The chemical problem at this site was to cover a mixed surface, where greasy side chains lay among charged ones and stretches of backbone offered hydrogen-bonding groups. The target was a YlxR family protein from Clostridia, possibly a single domain of it, and the binder was a nanobody of 117 residues. All structures here were computed, and each effect came from a prediction of the interface with no experimental confirmation.

Target sequence: MPRKVPQRMCVTCRTMKSKRELIRIVLSQDGSVMLDATGKKPGRGAYVCRSRTCIAQAVRAHRLDKGLKTAVGADVIDQLIKEMEALPEHDPTDTDNEEDTGSGR

Starting nanobody: QVQLVESGGGLVQAGDSLRLSCAASGRTFSSYGMGWFRQAPGKERERVASINPSGSYTDYADSVKGRFTISRDNAKRTLYLQMNTLKPEDTAVYYCAAIGFSGKNYWGQGTQVTVSS

The predicted pose of the binder on its target:
């Protein structure tokens, strides 16, 4: 039985991409902003391409702020980019999720 | 890092206005997104309003839209909340926050606002 790879829209590019090409950013319960490498963290989330340019432009165009309903400052952007660039190209935890399971998704 | 001190709270009557201030010290006030949060007795802390570093984007909880205005003055390192048409339901401790990354928000100690009917 064929499977479809789950897709999400990058808030910057406004195009559908596989979850492996994207990174999820979430507003956590304590009001801080964090990177969600697994896609499983609770909270309001938004997806962006795994690129410094897309993250920076998402904030410049207020798309990340609107998607999360919070204010994202330069320190948070820098920390998001730094943490994203430290991730492997395909996060093993993310690839172990439902996207790689057969009948699950 | 930033230290935050709220002021301007007090006891007022329903329908009154009140302006909260949050004085920031430390290196980089102008680079933080900032917010006001509040916590009523027996309730979870909730976001009231947020404002980006330049002040060009603001967001409000539905319960305060049209009544409260968040603003900032980066030269004075000060965050403000103008609260108009206050209601008893607005009674809470109000907290100034610098919105951080991965659990590292910076919080003030809070200022009490009490609205009597």
């Amino acid at each position: 039985m064929p499977r479809k790879v789950p897709q999400r829209m990058c808030v910057t590019c406004r195009t559908m991409k596989s979850k492996r090409e994207l990174i999820r950013i979430v507003l956590s319960q304590d009001g801080s902003v964090m990177l969600d490498a697994t896609g499983k963290k609770p909270g309001r989330g938004a997806y962006v391409c795994r690129s410094r340019t897309c993250i920076a432009q998402a904030v410049r165009a207020h798309r990340l702020d609107k998607g999360l309903k919070t204010a994202v400052g330069a320190d948070v952007i820098d920390q998001l980019i730094k943490e994203m660039e430290a991730l492997p190209e395909h996060d093993p935890t993310d690839t172990d999720n439902e996207e790689d399971t057969g009948s699950g998704r | 890092q930033v230290q935050l001190v709220e002021s301007g709270g007090g006891l007022v009557q329903a329908g009154d206005s009140l302006r909260l201030s949050c004085a920031a010290s430390g290196r980089t006030f102008s680079s933080y997104g900032m917010g006001w949060f509040r916590q009523a007795p027996g309730k979870e802390r909730e976001r009231v309003a947020s404002i980006n570093p330049s002040g060009s984007y603001t967001d409000y909880a539905d319960s305060v839209k049209g009544r409260f205005t968040i603003s900032r003055d980066n030269a004075k390192r000060t965050l403000y909340l103008q609260m108009n048409t206050l209601k008893p339901e607005d009674t809470a401790v109000y907290y100034c926050a610098a919105i951080g990354f991965s659990g590292k928000n910076y919080w003030g100690q809070g200022t009490q606002v009490t609205v009597s009917s």

Numbering runs sequentially along each chain rather than following an antibody scheme. At the start, the nanobody's CDR3 ran along the target strand containing Ser32 and Val33 and reached the helix bearing Val76 and Leu80. CDR1 and CDR2 met the target between Asp65 and Ala74. Each mutant was built on the baseline, the best design up to that point.

## Y57H

On this prediction, Y57H made binding essentially no different. Tyr57, in CDR2, had rested against the target's helical Asp65 and Lys66, and histidine did the same, suggesting that a smaller flat ring could serve. The nanobody's framework Arg47 also gained a hydrogen bond to the backbone of target Lys69, but the baseline kept tyrosine.

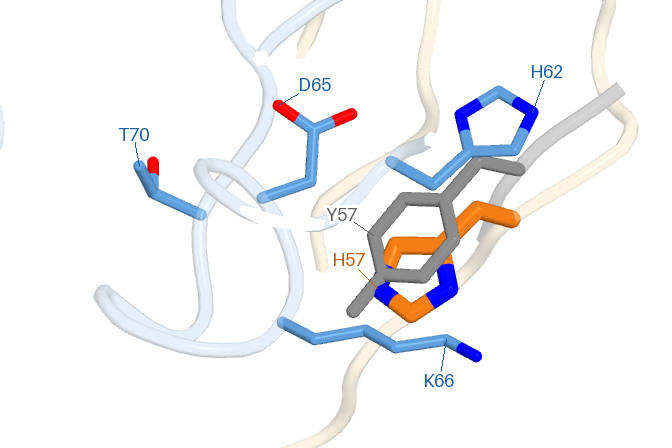
Y57H near target His62, Asp65, Lys66 and Thr70, with the old side chain gray, the new one orange and target residues blue. Throughout, dashed lines are the polar contacts of just the one model drawn; the text follows the consensus of the predictions, so the two can differ.

## I99T/G100S

Per the model, I99T/G100S probably impaired recognition of the target severely. In CDR3, Ile99 had only grazed the target around Val33 and Ala71, while Gly100 had made a backbone hydrogen bond with Val33. The mutant could not be placed reliably. Lost hydrophobic bulk or crowding at the glycine could have been responsible, and both mutations were discarded.

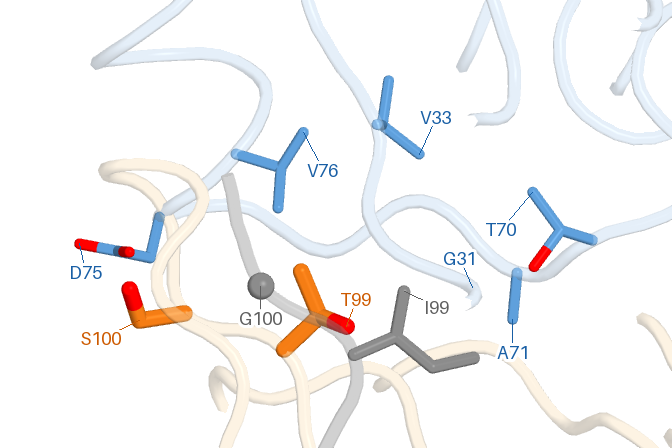
I99T/G100S laid onto the earlier pose, near target Val33, Ala71 and Val76.

## F101P

For F101P, the predicted outcome was a large loss of affinity. Phe101 in CDR3 had spanned the target's strand and helix, contacting Val33, Met34, Val76, Gln79, Leu80 and Glu83. With proline, the binding geometry became uncertain. Proline offers little reach and restricts the backbone, so it plausibly left this partly hydrophobic patch uncovered while distorting the loop.

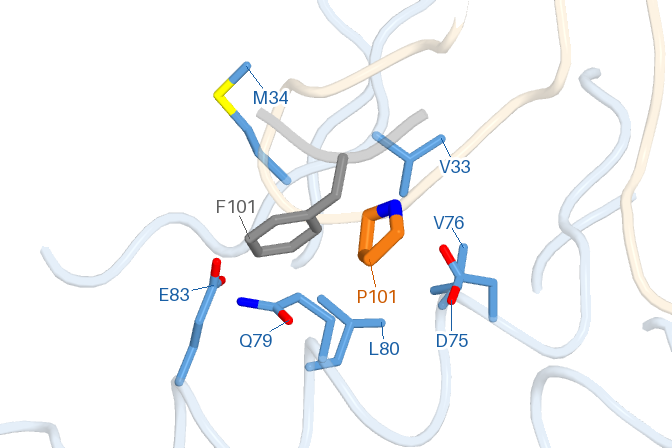
F101P beside target Val33, Met34, Val76 and Leu80.

## Y57K

Once Y57K was made, the modelled interaction was badly undermined. The tyrosine's packing on target Asp65 and Lys66 gave way to no dependable arrangement. Since histidine had been tolerated, the likely trouble was exchanging a ring for a flexible, positively charged chain near Lys66, despite the neighboring aspartate.

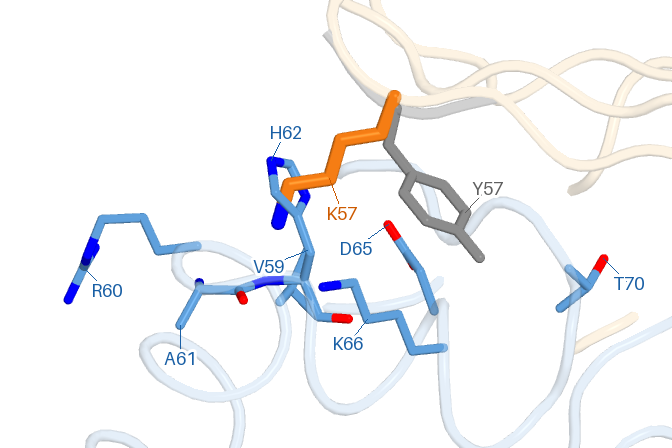
Y57K laid onto the earlier pose, near target His62, Asp65 and Lys66.

## G100Y

G100Y was predicted to make binding weaker. Gly100 had paired its backbone with target Val33, whereas the tyrosine mutant had no well-defined position on the target. Glycine permits close approach and unusual backbone angles, either of which a side chain might have prevented. The baseline remained the starting design.

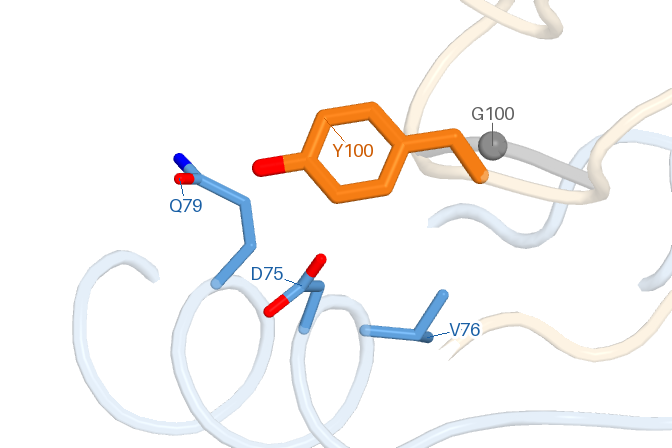
G100Y near target Asp75, Val76 and Gln79.

## N52S

According to the model, N52S probably enhanced recognition of the target. Asn52 in CDR2 had made only glancing contact with target His62, Asp65 and Ala71, and serine did likewise. The contacts did not explain the gain, although a smaller polar residue may have fitted the loop more easily. This mutant became the baseline.

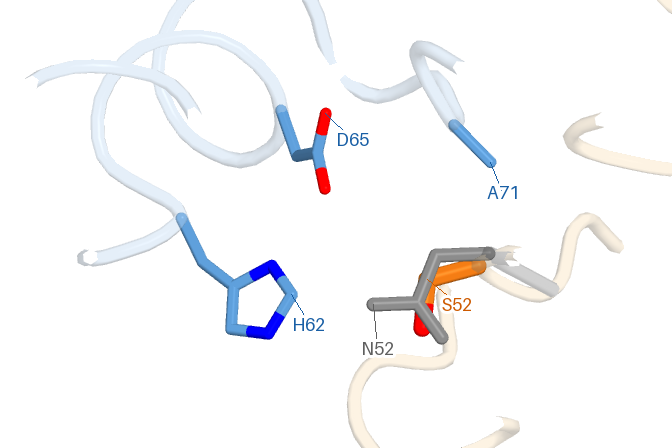
N52S near target His62, Asp65 and Ala71.

## G33A

The predicted outcome of G33A was a gain of affinity. Gly33 in CDR1 had scarcely reached target Ala71 and Gly73, but alanine packed against Ala71 and Val72. In CDR2, Ser50 gained a hydrogen bond to the backbone of target Ala71, while Tyr57 gained one to the backbone of Asp65 and also packed on Ala71.

The added methyl group appeared to fill a small nonpolar gap and help neighboring residues settle against the target loop. G33A joined N52S in the baseline.

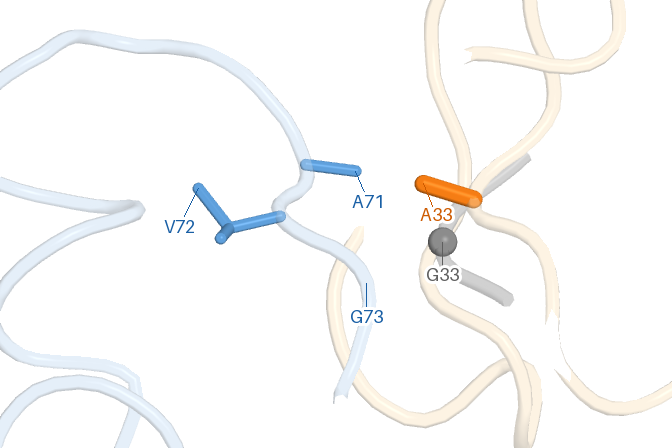
G33A beside target Ala71, Val72 and Gly73.

## S50R

With S50R in place, the computed interaction was greatly weakened. Ser50 had nestled against target Ala71 and hydrogen-bonded to its backbone, and the arginine mutant yielded no trustworthy complex. Arginine can donate hydrogen bonds too, but it was probably far too long for such a close contact.

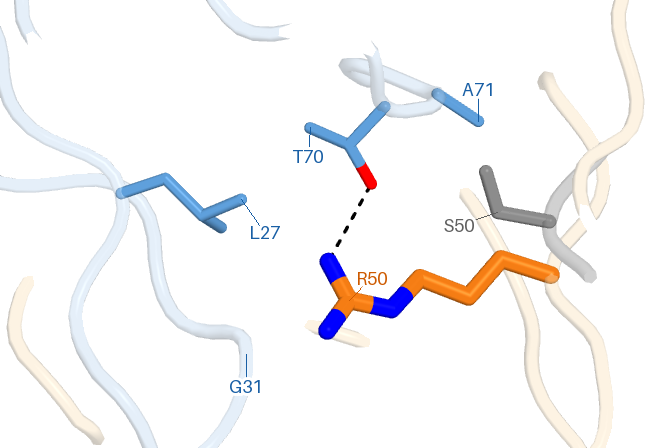
S50R near target Leu27, Gly31, Thr70 and Ala71.

## P53L/Y57R

On this prediction, P53L/Y57R made binding much weaker. In CDR2, Pro53 had lain against target Gly73. Tyr57 by now covered target His62, Asp65, Lys66, Thr70 and Ala71, besides its hydrogen bond. The model could not settle on a placement for the mutant. Arginine echoed the earlier lysine substitution, but losing proline's rigidity may also have mattered.

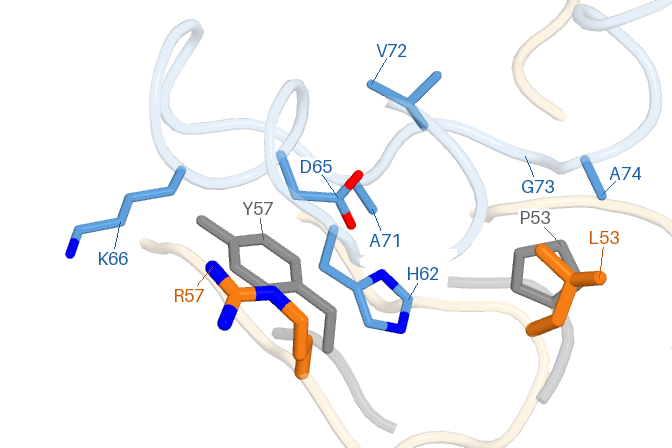
P53L/Y57R near target His62, Asp65, Lys66 and Gly73.

## S50F

Per the model, S50F probably did severe damage to recognition. Phenylalanine removed the hydroxyl available for bonding to the backbone of target Ala71, and no reliable binding mode emerged. With both a charged and an aromatic replacement faring poorly, limited room was a plausible common cause.

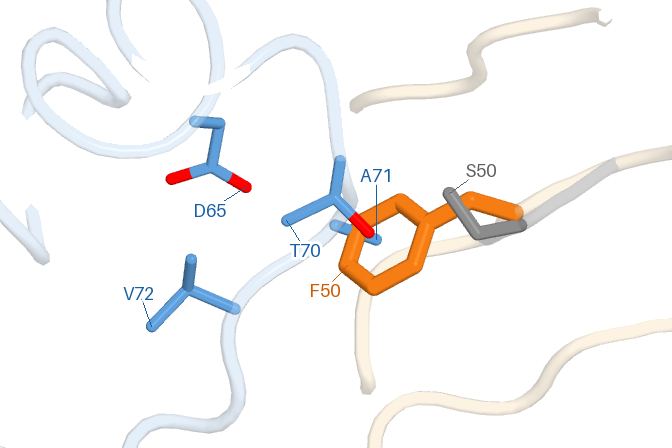
S50F laid onto the earlier pose, near target Asp65, Thr70, Ala71 and Val72.

## I99L/S102R

For I99L/S102R, the prediction was no real change in affinity. Ile99 had packed on target Ser32, and leucine touched Gly31 instead. Arg102 kept the backbone hydrogen bond that Ser102 had made with target Val33, adding packing on Met34 and a salt bridge with Glu83.

Exposed salt bridges often repay little beyond the cost of shedding water and ordering a long side chain. That could explain the result, as could opposing effects of the two mutations. Neither was carried forward.

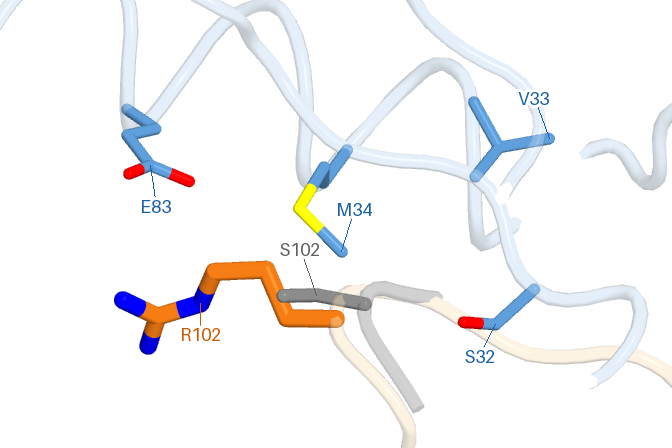
S102R beside target Ser32, Val33, Met34 and Glu83.

## A33W/I99Y

Once A33W/I99Y was introduced, the predicted interaction was heavily undermined. Ala33 had fitted against target Ala71 and Val72, and Ile99 against Ser32. With large aromatics at both positions, the complex was poorly defined. Overfilling seemed likely, though neither mutation was tested alone.

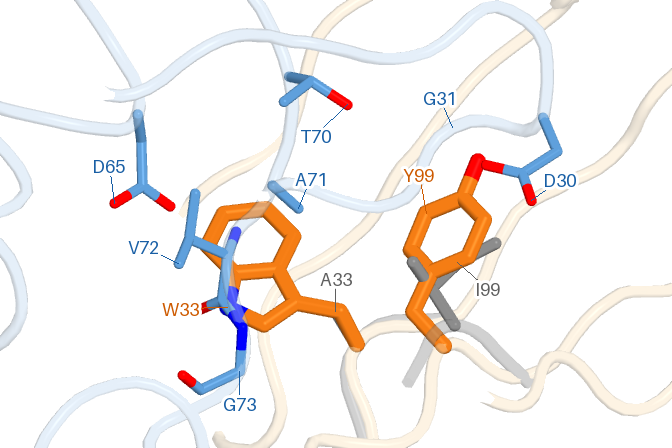
A33W/I99Y laid onto the earlier pose, near target Gly31, Ala71 and Val72.

## G103E

G103E was expected to leave binding about as strong as before. Glu103 in CDR3 retained the glycine's backbone hydrogen bond to target Ser32 and added contacts with Ser28, Asp30 and Met34. There was evidently room for a side chain, but placing a negative charge near Asp30 may have offset the packing. The baseline kept glycine.

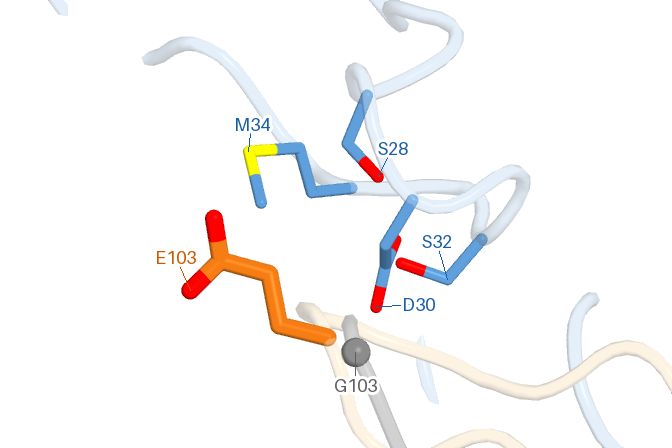
G103E beside target Ser28, Asp30, Ser32 and Met34.

## I51L/P53L

The model indicated that I51L/P53L probably impaired recognition greatly. CDR2 position 51 only brushed target Ala71 with either side chain, while Leu53 lost proline's packing on Gly73 and found no consistent partner. A new backbone hydrogen bond between nanobody Ser31 and target Asp75 did not compensate. The lost contact pointed toward P53L, but an effect of I51L on loop shape could not be excluded.

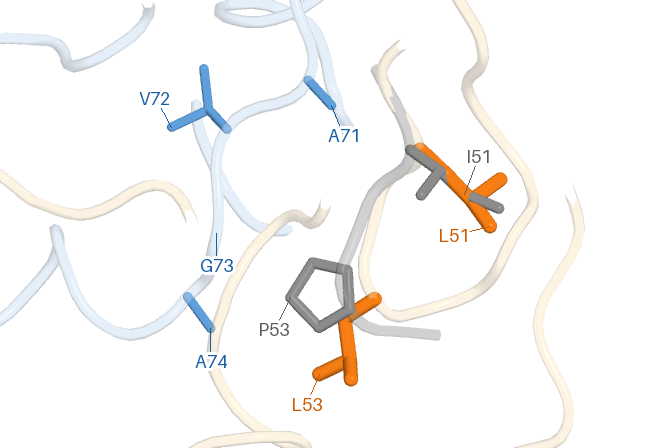
I51L/P53L near target Ala71, Val72, Gly73 and Ala74.

## S31V/D59E

For S31V/D59E, the predicted result was higher affinity. Ser31 in CDR1 had bonded to target Ala74 at the start, but in the baseline it only skimmed that region. Val31 made backbone hydrogen bonds with both Ala74 and Asp75, at the beginning of the helix. In CDR2, Glu59 kept the aspartate's packing on target Lys69 and extended it to Thr70, which also gained a hydrogen bond from nanobody Arg47.

Valine may have steadied a backbone shape suited to pairing, while glutamate supplied extra reach. Their contributions were not separated, and both entered the baseline.

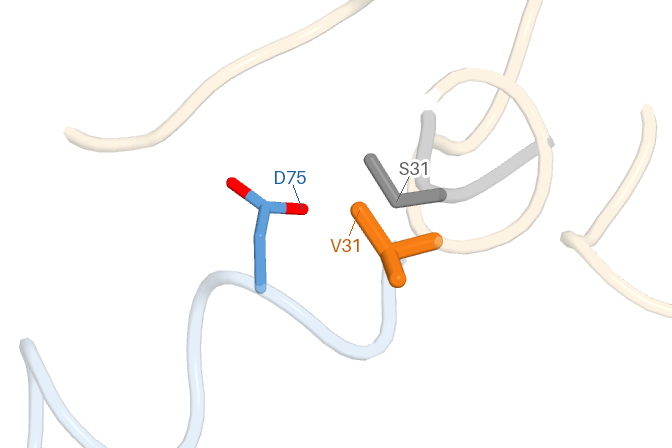
S31V beside target Asp75.

## S50T/Y57R

After S50T/Y57R, the modelled interaction was far weaker. Thr50 lost serine's hydrogen bond to target Ala71 and had no stable contact. Arg57 left the tyrosine's patch around target Asp65 and only grazed Gln29 and Asp30. The hydrogen bonds from nanobody Val31 and Arg47 disappeared too, suggesting that the whole binder had shifted. Because arginine came with it, threonine could not be judged alone.

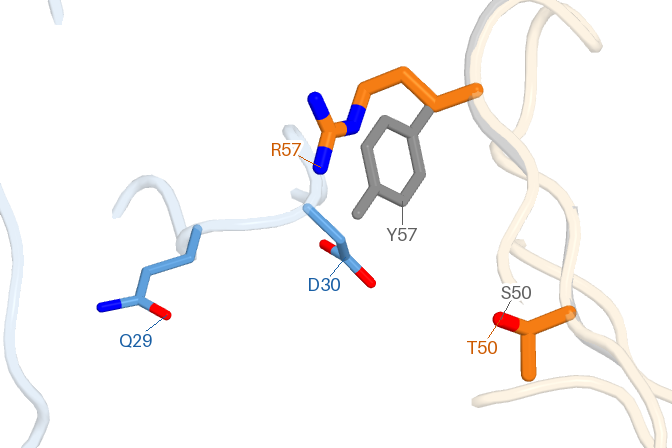
S50T/Y57R near target Gln29 and Asp30, with the old binder laid onto the new pose.

## I51T/F101A

On this prediction, I51T/F101A weakened binding sharply. Thr51, like isoleucine, hardly met target Ala71. Ala101 still touched target Val76 and Gln79 but lost the phenylalanine's contacts with Val33, Met34, Leu80 and Glu83. Nanobody Val31 gained packing on target Asp75, and Ser102 a hydrogen bond to Glu83, without making up the difference. Together with F101P, this suggested that the aromatic ring mattered, though I51T may have contributed.

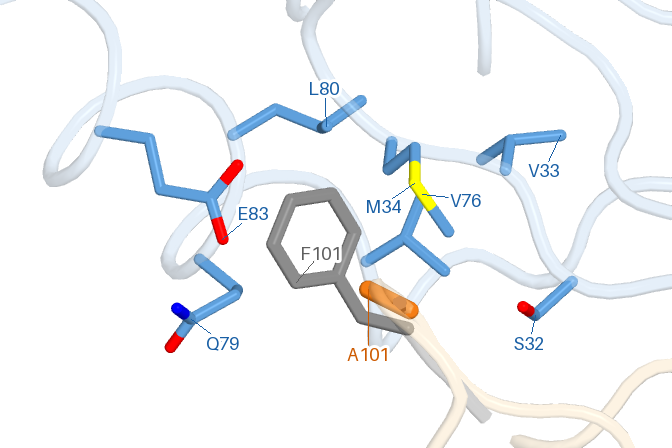
F101A beside target Val33, Met34, Val76 and Leu80.

## S56Y/G100A

Per the model, S56Y/G100A probably left recognition much poorer. Ser56 in CDR2 had hydrogen-bonded to target His62, while Gly100 by now lay only lightly against Ser32, Val33 and Asp75. The mutant's placement was unresolved. Tyrosine may have been too long to keep the histidine bond, or alanine may have disturbed CDR3, and both were discarded.

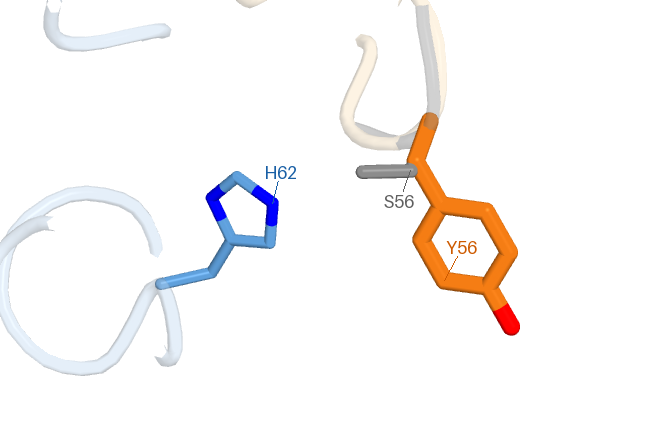
S56Y laid onto the earlier pose, near target His62.

## The resulting design

The best design was S31V/G33A/N52S/D59E. It was predicted to bind far better than the starting nanobody, and its interface was modelled with confidence.

Final nanobody: QVQLVESGGGLVQAGDSLRLSCAASGRTFSVYAMGWFRQAPGKERERVASISPSGSYTEYADSVKGRFTISRDNAKRTLYLQMNTLKPEDTAVYYCAAIGFSGKNYWGQGTQVTVSS

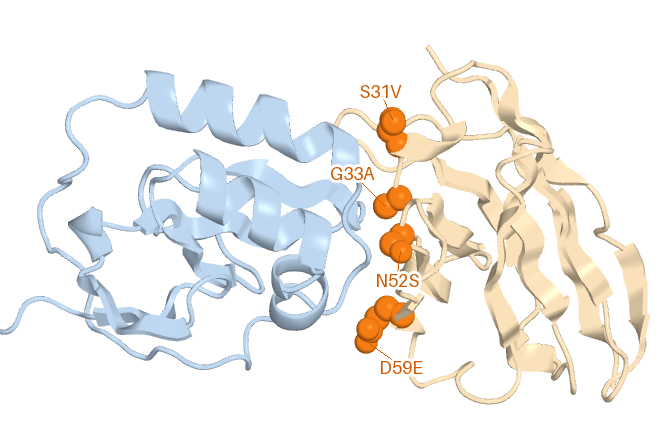
The final complex, with the target pale blue, the nanobody pale orange and side chains that differ from the start as orange spheres.

## What the target wanted

The predictions favored a large hydrophobic ring at nanobody position 101, bridging the target's Val33/Met34 strand and Val76/Leu80 helix. Beside it, binder residues 102 and 103 hydrogen-bonded through their backbones and accepted long side chains without evident benefit, while Asn105 bonded to the backbone of target Asp30. Glycine was the safest choice at binder position 100, since every mutant replacing it fared worse.

Against the target loop around Ala71, the model preferred compact nanobody residues: Ala33 for nonpolar packing, Ser50 for a hydrogen bond to the backbone, Ser52 alongside and Pro53 against target Gly73. Binder position 57 suited a flat ring, with tyrosine retained and histidine comparable in the starting design. Val31 and Glu59 were favored as a pair, meeting the target's Ala74/Asp75 backbone and Lys69/Thr70 respectively.

The predictions argued against bulk at binder positions 50 and 100, lysine at 57 and removal of the ring at 101. Arginine at 57, leucine at 53, tyrosine at 56 and large aromatics at 33 and 99 also looked unfavorable, although these appeared only in double mutants. Overall, small adjustments that tightened the existing fit were favored over adding large or newly charged side chains.